Engineer: The target is a DUF2218 domain-containing protein from Alphaproteobacteria, possibly just one domain of it: MNTTPSIPHPVTSTTAIPTEQASRYLQQLCKHFAHKRPVEFDATSGQISFAIGECRLAADATALRISLGAGDPQQMAELKDVVIRHLVRFAFREELSVEWQTDPSVEEQKPK

The starting design is a 63-residue minibinder: PSELERVKIRIQTLYPILESLLEQNDYNANNKEIYKILDDKWKKVLAIVKALRAREKELEAQQ

Backbone model:
Amino acid sequence: MNTTPSIPHPVTSTTAIPTEQASRYLQQLCKHFAHKRPVEFDATSGQISFAIGECRLAADATALRISLGAGDPQQMAELKDVVIRHLVRFAFREELSVEWQTDPSVEEQKPK
Amino acid sequence: PSELERVKIRIQTLYPILESLLEQNDYNANNKEIYKILDDKWKKVLAIVKALRAREKELEAQQ
Repeated sequence: MNTTPSIPHPVTSTTAIPTEQASRYLQQLCKHFAHKRPVEFDATSGQISFAIGECRLAADATALRISLGAGDPQQMAELKDVVIRHLVRFAFREELSVEWQTDPSVEEQKPK
Repeated sequence: PSELERVKIRIQTLYPILESLLEQNDYNANNKEIYKILDDKWKKVLAIVKALRAREKELEAQQ
């Protein structure tokens, strides 16, 4: 019995970060948060349960994929910050390109 | 070895130290005194690496 019930998250966001080190970063992130909260992971997949939402990670040879779910846009902003802040510290050897896709309702965000 | 080669070797030597300090901070997240000491060390080592990366770029531009 290794399945946790899904929690509905009205706000979701995903990113696919190009890197050849995706599994390394996935495991570093998961090990870091496992000290404080429920985490399940292996070399290619992970799930971190935060009080403010959920973070799912997938790693392949070319990218680290992160999917976040939160209860509202403020919690989503906080979740993005806590995950990316730690990721960039682990990725001190390279610069990561992080571009979030928000799929239903944050439509009027046009960067210039 | 050339200065460029020595700079590259120093950077490669410092990368594992940066990683070890991050891991030690994870284990000491609940001890603010130890966390601050480790974080201060991490910041100092990172500053050295940034200076070495800048020097590396200077030397490569001279080639």

How does it sit?

Analyst: Every structure and binding outcome here is predicted by computation, not measured. On the binder's first helix, Tyr15, Leu18, Glu19 and Leu22 gather around target Phe92, with Leu22 also meeting target Arg89 and Phe90. Binder Glu19 forms salt bridges with target Arg24 and Arg93, and binder Asp26 hydrogen-bonds to target His32. From the second helix, Asp39 pairs with target Arg89 while Trp42 rests against it.

Engineer: Is binding gained or reduced with the binder swaps Leu18Asp, Leu22Tyr and Trp42Arg?

Analyst: Reduced, by prediction. The variant has no reliable placement, so its contacts are unknown. Plausibly, a charged aspartate suits target Phe92 poorly, and the new arginine repels target Arg89.

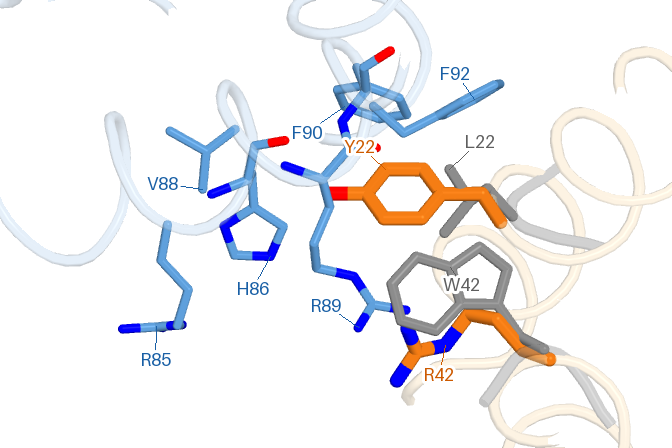
Leu22Tyr and Trp42Arg are overlaid on the earlier pose near target Arg89, Phe90 and Phe92, with old side chains gray, new ones orange and target residues blue. In every panel, a dashed line is a polar contact in that particular model; the text counts only contacts that most of the models share.

Engineer: Give me a call on Tyr15Phe: keep, cut, or indifferent?

Analyst: Indifferent; predicted binding is flat. Either ring lies against target Phe92 and Arg93, suggesting the hydroxyl adds little here. The start remains the incumbent, the best design so far and the base for each variant.

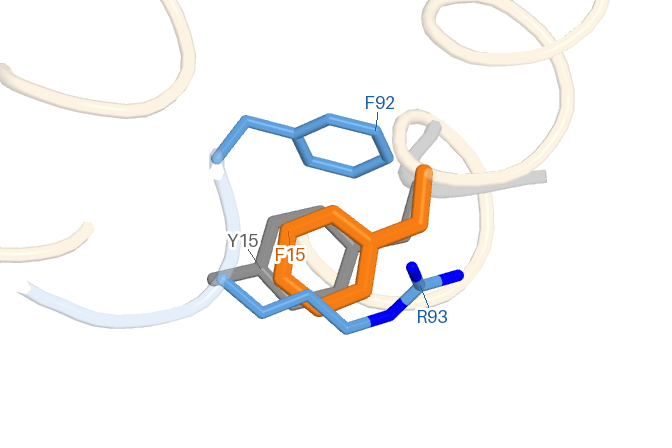
Tyr15Phe is shown beside target Phe92 and Arg93.

Engineer: True or false: relative to the incumbent, Lys32Ser, Trp42Phe and Arg53Glu would favor binding.

Analyst: False; modelled binding is about the same. In the incumbent, Lys32 has no steady partner, Trp42 leans on target Arg89, and Arg53 grazes target Phe92 and Arg93. The variant's pose is uncertain, so contacts cannot explain the tie.

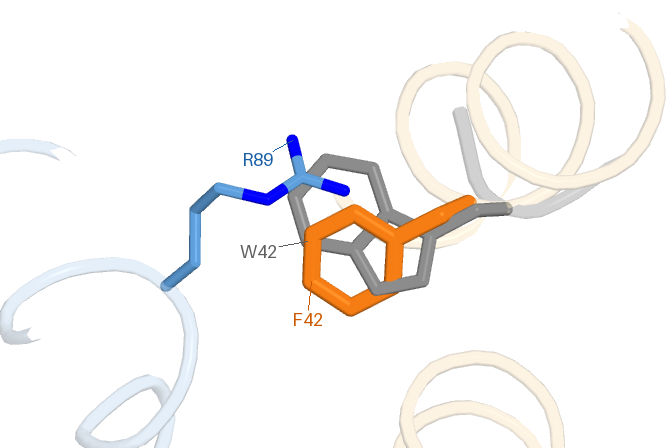
Trp42Phe is shown beside target Arg89.

Engineer: Is the Leu18Asp, Asn25Gln and Arg53Lys variant a stronger binder than the incumbent?

Analyst: No, it is predicted weaker, with no dependable pose. Two swaps are conservative changes at marginal contacts, so suspicion falls on Leu18Asp, which again replaces a hydrophobic neighbor of target Phe92 with a charge.

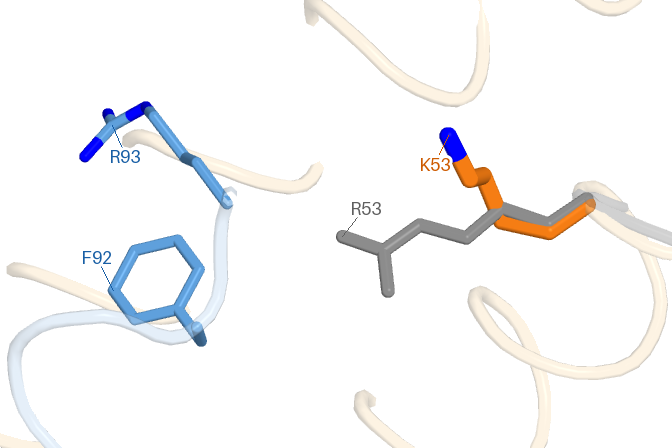
Arg53Lys is overlaid on the earlier pose near target Phe92 and Arg93.

Engineer: Is binding gained or reduced with Glu19Phe, Asp26Leu and Trp42Tyr?

Analyst: Reduced, in the model, and the new contacts are unresolved. Phenylalanine cannot reproduce binder Glu19's salt bridges or its hydrogen bond to target Gln28, nor can leucine hydrogen-bond to target His32. Those combined losses may be the cost.

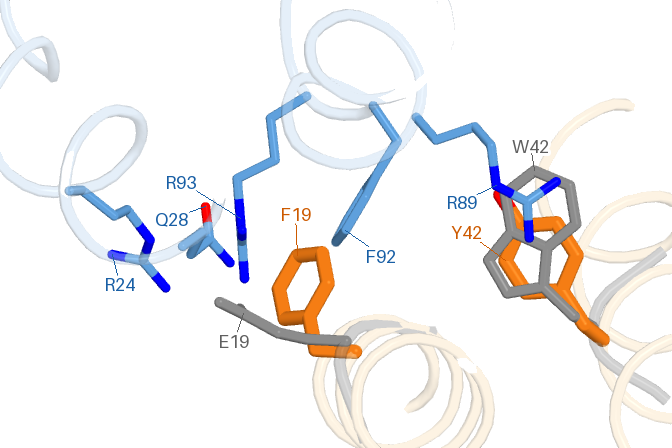
Glu19Phe and Trp42Tyr are overlaid on the earlier pose near target Arg24, Gln28, Arg89 and Arg93.

Engineer: Keep, cut, or indifferent on Pro16Gly, Ala29Ile and Lys57Arg?

Analyst: Keep; predicted binding improves, and all three enter the incumbent. In the binder's loop, Ala29 only brushes target Lys36, whereas the larger isoleucine nestles against target His35 and Lys36. That may explain the gain. Binder positions 16 and 57 make no steady contact either way, though removing a proline could ease the helix.

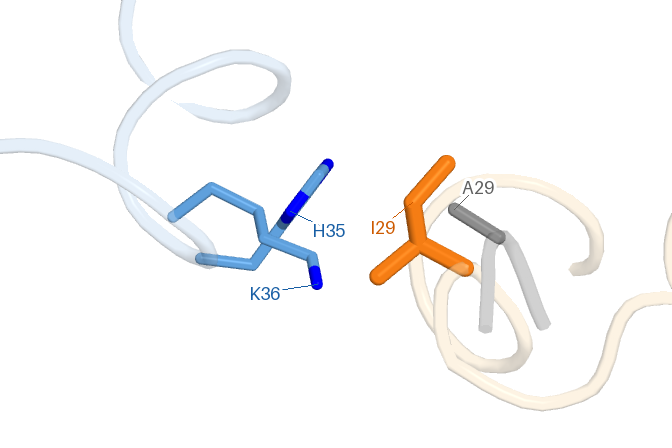
Ala29Ile is shown beside target His35 and Lys36.

Engineer: True or false: Asp26Asn would improve on this incumbent.

Analyst: False; computed binding is essentially unaffected, so aspartate stays. Asparagine retains the hydrogen bond to target His32 while giving up packing against target His32 and His35. The negative charge seems dispensable.

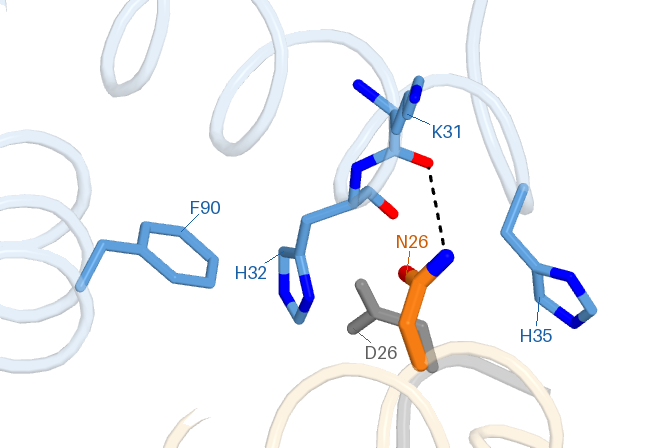
Asp26Asn is shown with target Lys31, His32 and His35.

Engineer: Is the Asn25Glu, Asp26His and Trp42Phe variant a stronger binder?

Analyst: Yes, predicted stronger, and it becomes the incumbent. Binder Glu25 turns a faint contact with target Arg89 into a salt bridge, and binder Phe42 reaches target Phe92 as well as Arg89. Those gains apparently outweigh two lost hydrogen bonds: binder His26 merely skims target Lys31, His32 and His35, and binder Glu19 loses its bond to target Gln28.

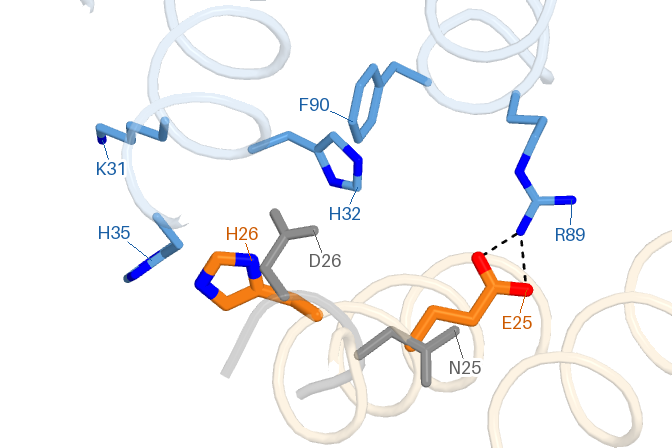
Asp26His and Asn25Glu are shown with target His32, His35 and Arg89.

Engineer: Is binding gained or reduced with Tyr15Met, His26Gln and Phe42Trp?

Analyst: Sharply reduced, by prediction, with no trustworthy pose. Methionine removes the ring lying against target Phe92 and Arg93, a reasonable suspect. Restoring tryptophan may also undo binder Phe42's contact with target Phe92, but the effects cannot be separated.

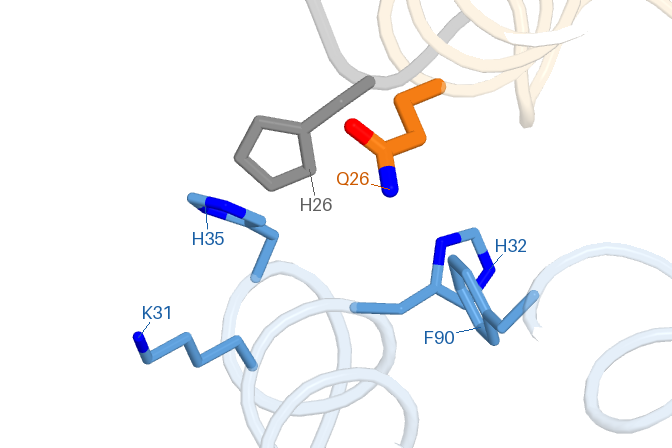
His26Gln is shown with target Lys31, His32 and His35.

Engineer: Give me a call on Glu25Asp, Asp39Pro and Arg53Ala.

Analyst: Cut; modelled binding is far worse, and placement is uncertain. Of the binder's two acids pairing with target Arg89, one is shortened and the other becomes proline, which probably distorts the second helix. Alanine also cannot make the hydrogen bond that the incumbent's Arg53 donates to target Arg93's backbone.

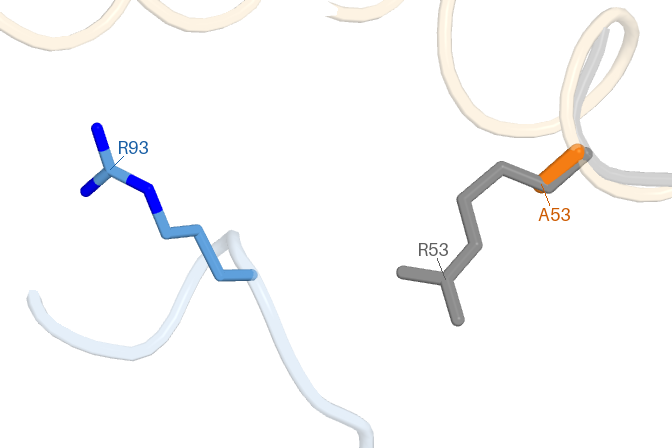
Arg53Ala is overlaid on the earlier pose near target Arg93.

Engineer: True or false: Leu18Ser, Glu19Val and Leu22Gln would favor binding.

Analyst: False; they are predicted to disfavor it heavily. No clear pose emerges, but the chemistry looks inverted: both leucines around target Phe92 turn polar, while the acid serving target Arg24 and Arg93 turns hydrophobic.

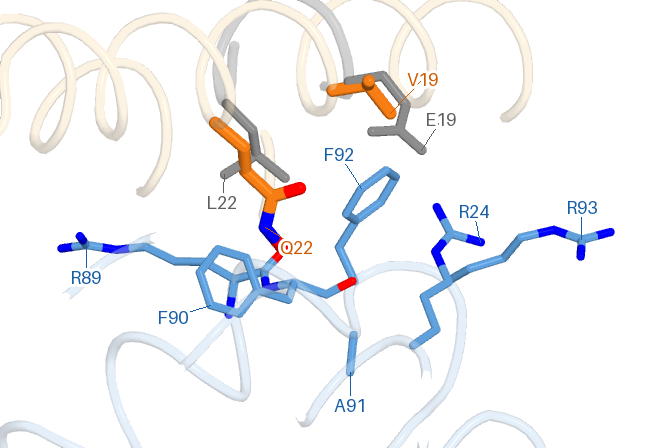
Leu22Gln and Glu19Val are shown with target Arg24, Phe90, Phe92 and Arg93.

Engineer: Is the Glu25Met, His26Met and Lys41Tyr variant stronger than the incumbent?

Analyst: No, weaker in the model. Binder Met25 lies against target Arg89 without the salt bridge, binder Met26 settles on target His32, and binder position 41 still has no steady partner. Binder Arg53 also loses its bond to the target backbone. The added packing seems not to repay the polar losses.

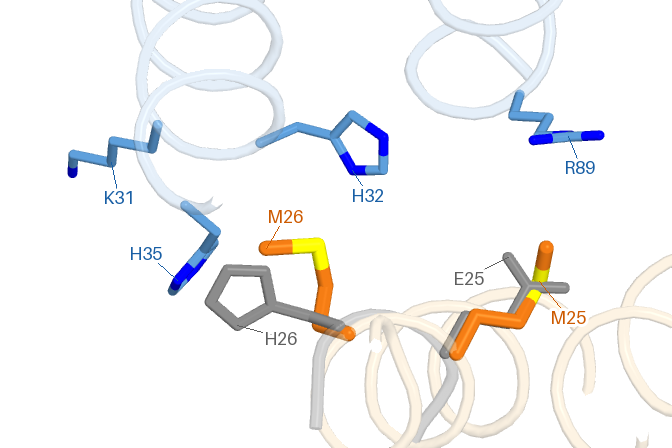
His26Met and Glu25Met are shown with target His32, His35 and Arg89.

Engineer: Is binding gained or reduced with Glu19Asp, Glu25Met and His26Asp?

Analyst: Neither; predicted binding is about unchanged, and the incumbent stands. Binder Asp19 preserves both salt bridges despite being shorter. Binder Met25 hardly reaches target Arg89 and binder Arg53 again loses its bond, but binder Asp26 restores the hydrogen bond to target His32, which may compensate.

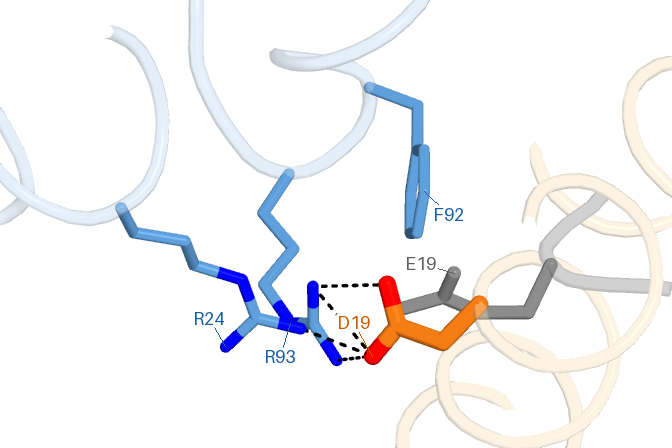
Glu19Asp is shown with target Arg24, Phe92 and Arg93.

Engineer: Keep, cut, or indifferent on Asp39Gln, Phe42Tyr and Arg53Tyr?

Analyst: Cut; computed binding falls steeply. The swaps remove an acid paired with target Arg89, add a hydroxyl to a ring touching target Phe92, and replace the arginine bonded to the target backbone. Without a credible pose, the cause stays open.

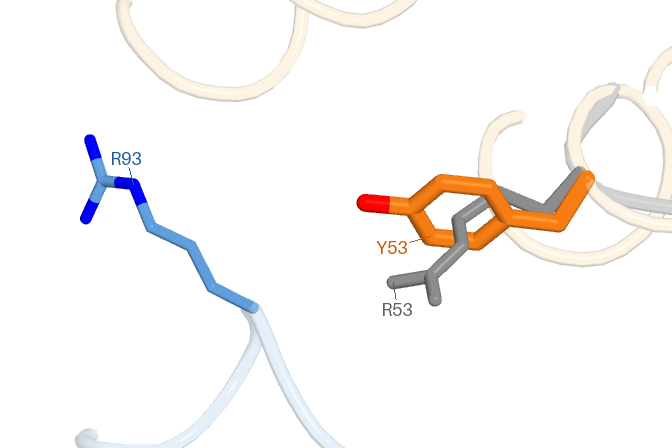
Arg53Tyr is overlaid on the earlier pose near target Arg93.

Engineer: True or false: Phe42Leu alone would favor binding.

Analyst: False; it is expected to disfavor binding. Leucine keeps contact with target Arg89 but loses target Phe92, and new packing from binder Leu46 onto that arginine doesn't make up the difference. A flat ring probably spans the two target residues better.

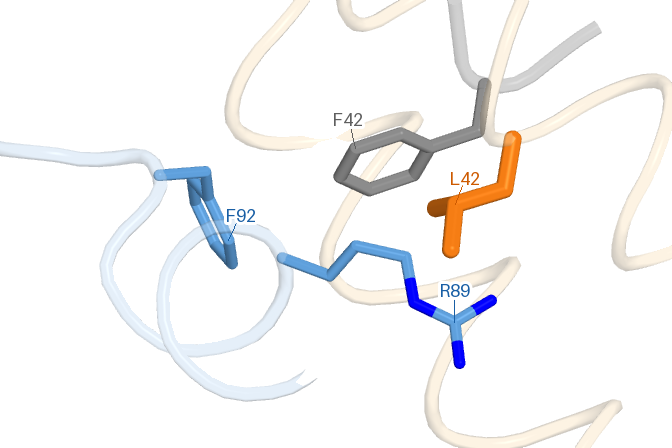
Phe42Leu is shown beside target Arg89 and Phe92.

Engineer: Is the Asp39Ser variant a stronger binder than the incumbent?

Analyst: Yes, predicted stronger, so serine carries forward. The salt bridge to target Arg89 gives way to a glancing touch, so the contacts don't explain the gain. Binder Glu25 already pairs with that arginine, which might make this acid expendable.

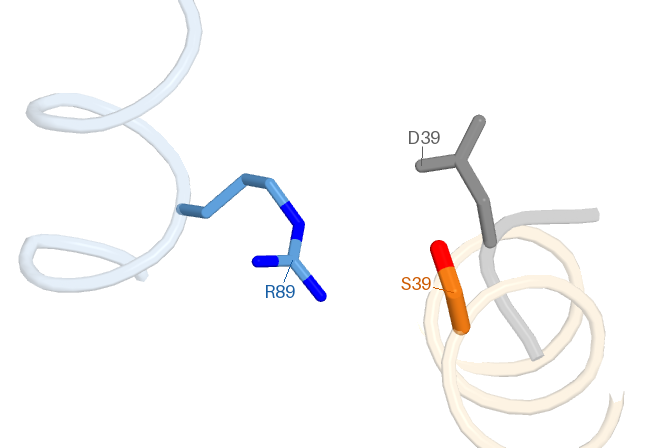
Asp39Ser is shown beside target Arg89.

Engineer: Is binding gained or reduced with Tyr27Ala, Lys43Glu and Leu46Phe?

Analyst: Gained, by prediction, and all three are kept. Binder Glu43 forms a salt bridge with target Arg89, where lysine has no steady contact. Binder Phe46 covers target Val88 and Phe92, where leucine only grazes the latter. Binder position 27 stays off the interface. Elsewhere, binder Tyr15 gains a hydrogen bond to target Arg93's backbone, and binder Arg57 pairs with target Glu95. Charge matching and fuller packing may both contribute.

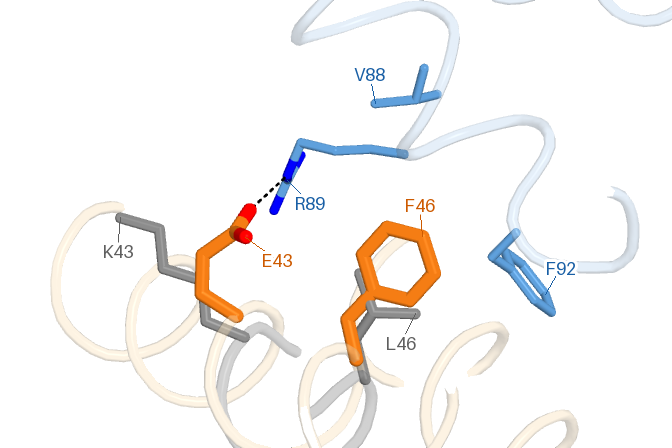
Leu46Phe and Lys43Glu are shown with target Val88, Arg89 and Phe92.

Engineer: Which design is best overall?

Analyst: That last variant, predicted to bind far better than the start, with a confidently modelled interface. It carries Pro16Gly, Asn25Glu, Asp26His, Tyr27Ala, Ala29Ile, Asp39Ser, Trp42Phe, Lys43Glu, Leu46Phe and Lys57Arg.

Its sequence is: PSELERVKIRIQTLYGILESLLEQEHANINNKEIYKILSDKFEKVFAIVKALRARERELEAQQ

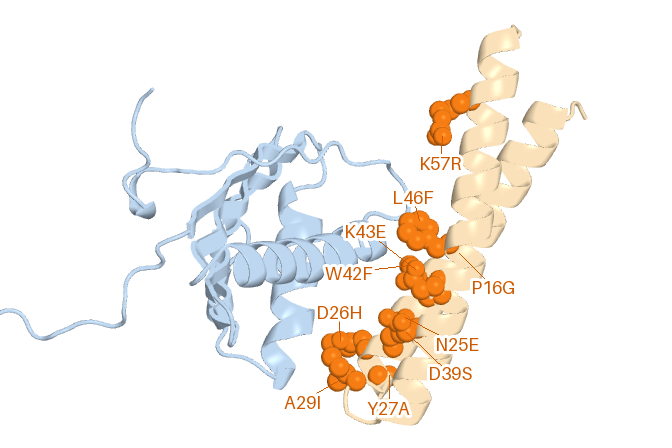
The whole final complex shows the target in pale blue and the binder in pale orange, with side chains that differ from the start as orange spheres.

Engineer: What does this target want from a binder?

Analyst: The predictions favor a hydrophobic cradle for target Phe92 and its neighbors, built from an aromatic ring at binder position 15, leucines at 18 and 22, and phenylalanines at 42 and 46. Around it they favor matched charges: an acid at binder position 19 for target Arg24 and Arg93, glutamates at binder 25 and 43 for target Arg89, and binder Arg57 for target Glu95. Binder Ile29 adds packing against target His35, binder position 26 tolerates several polar side chains, and serine beats aspartate at 39, so not every salt bridge earns its place.

They disfavor leucine at binder position 42. They also argue against polar replacements for Leu18 and Leu22, hydrophobic ones for Glu19, losing the ring at 15, and proline in the binder's second helix. Those warnings, like most of the gains, rest on grouped swaps, so each position's share is an inference.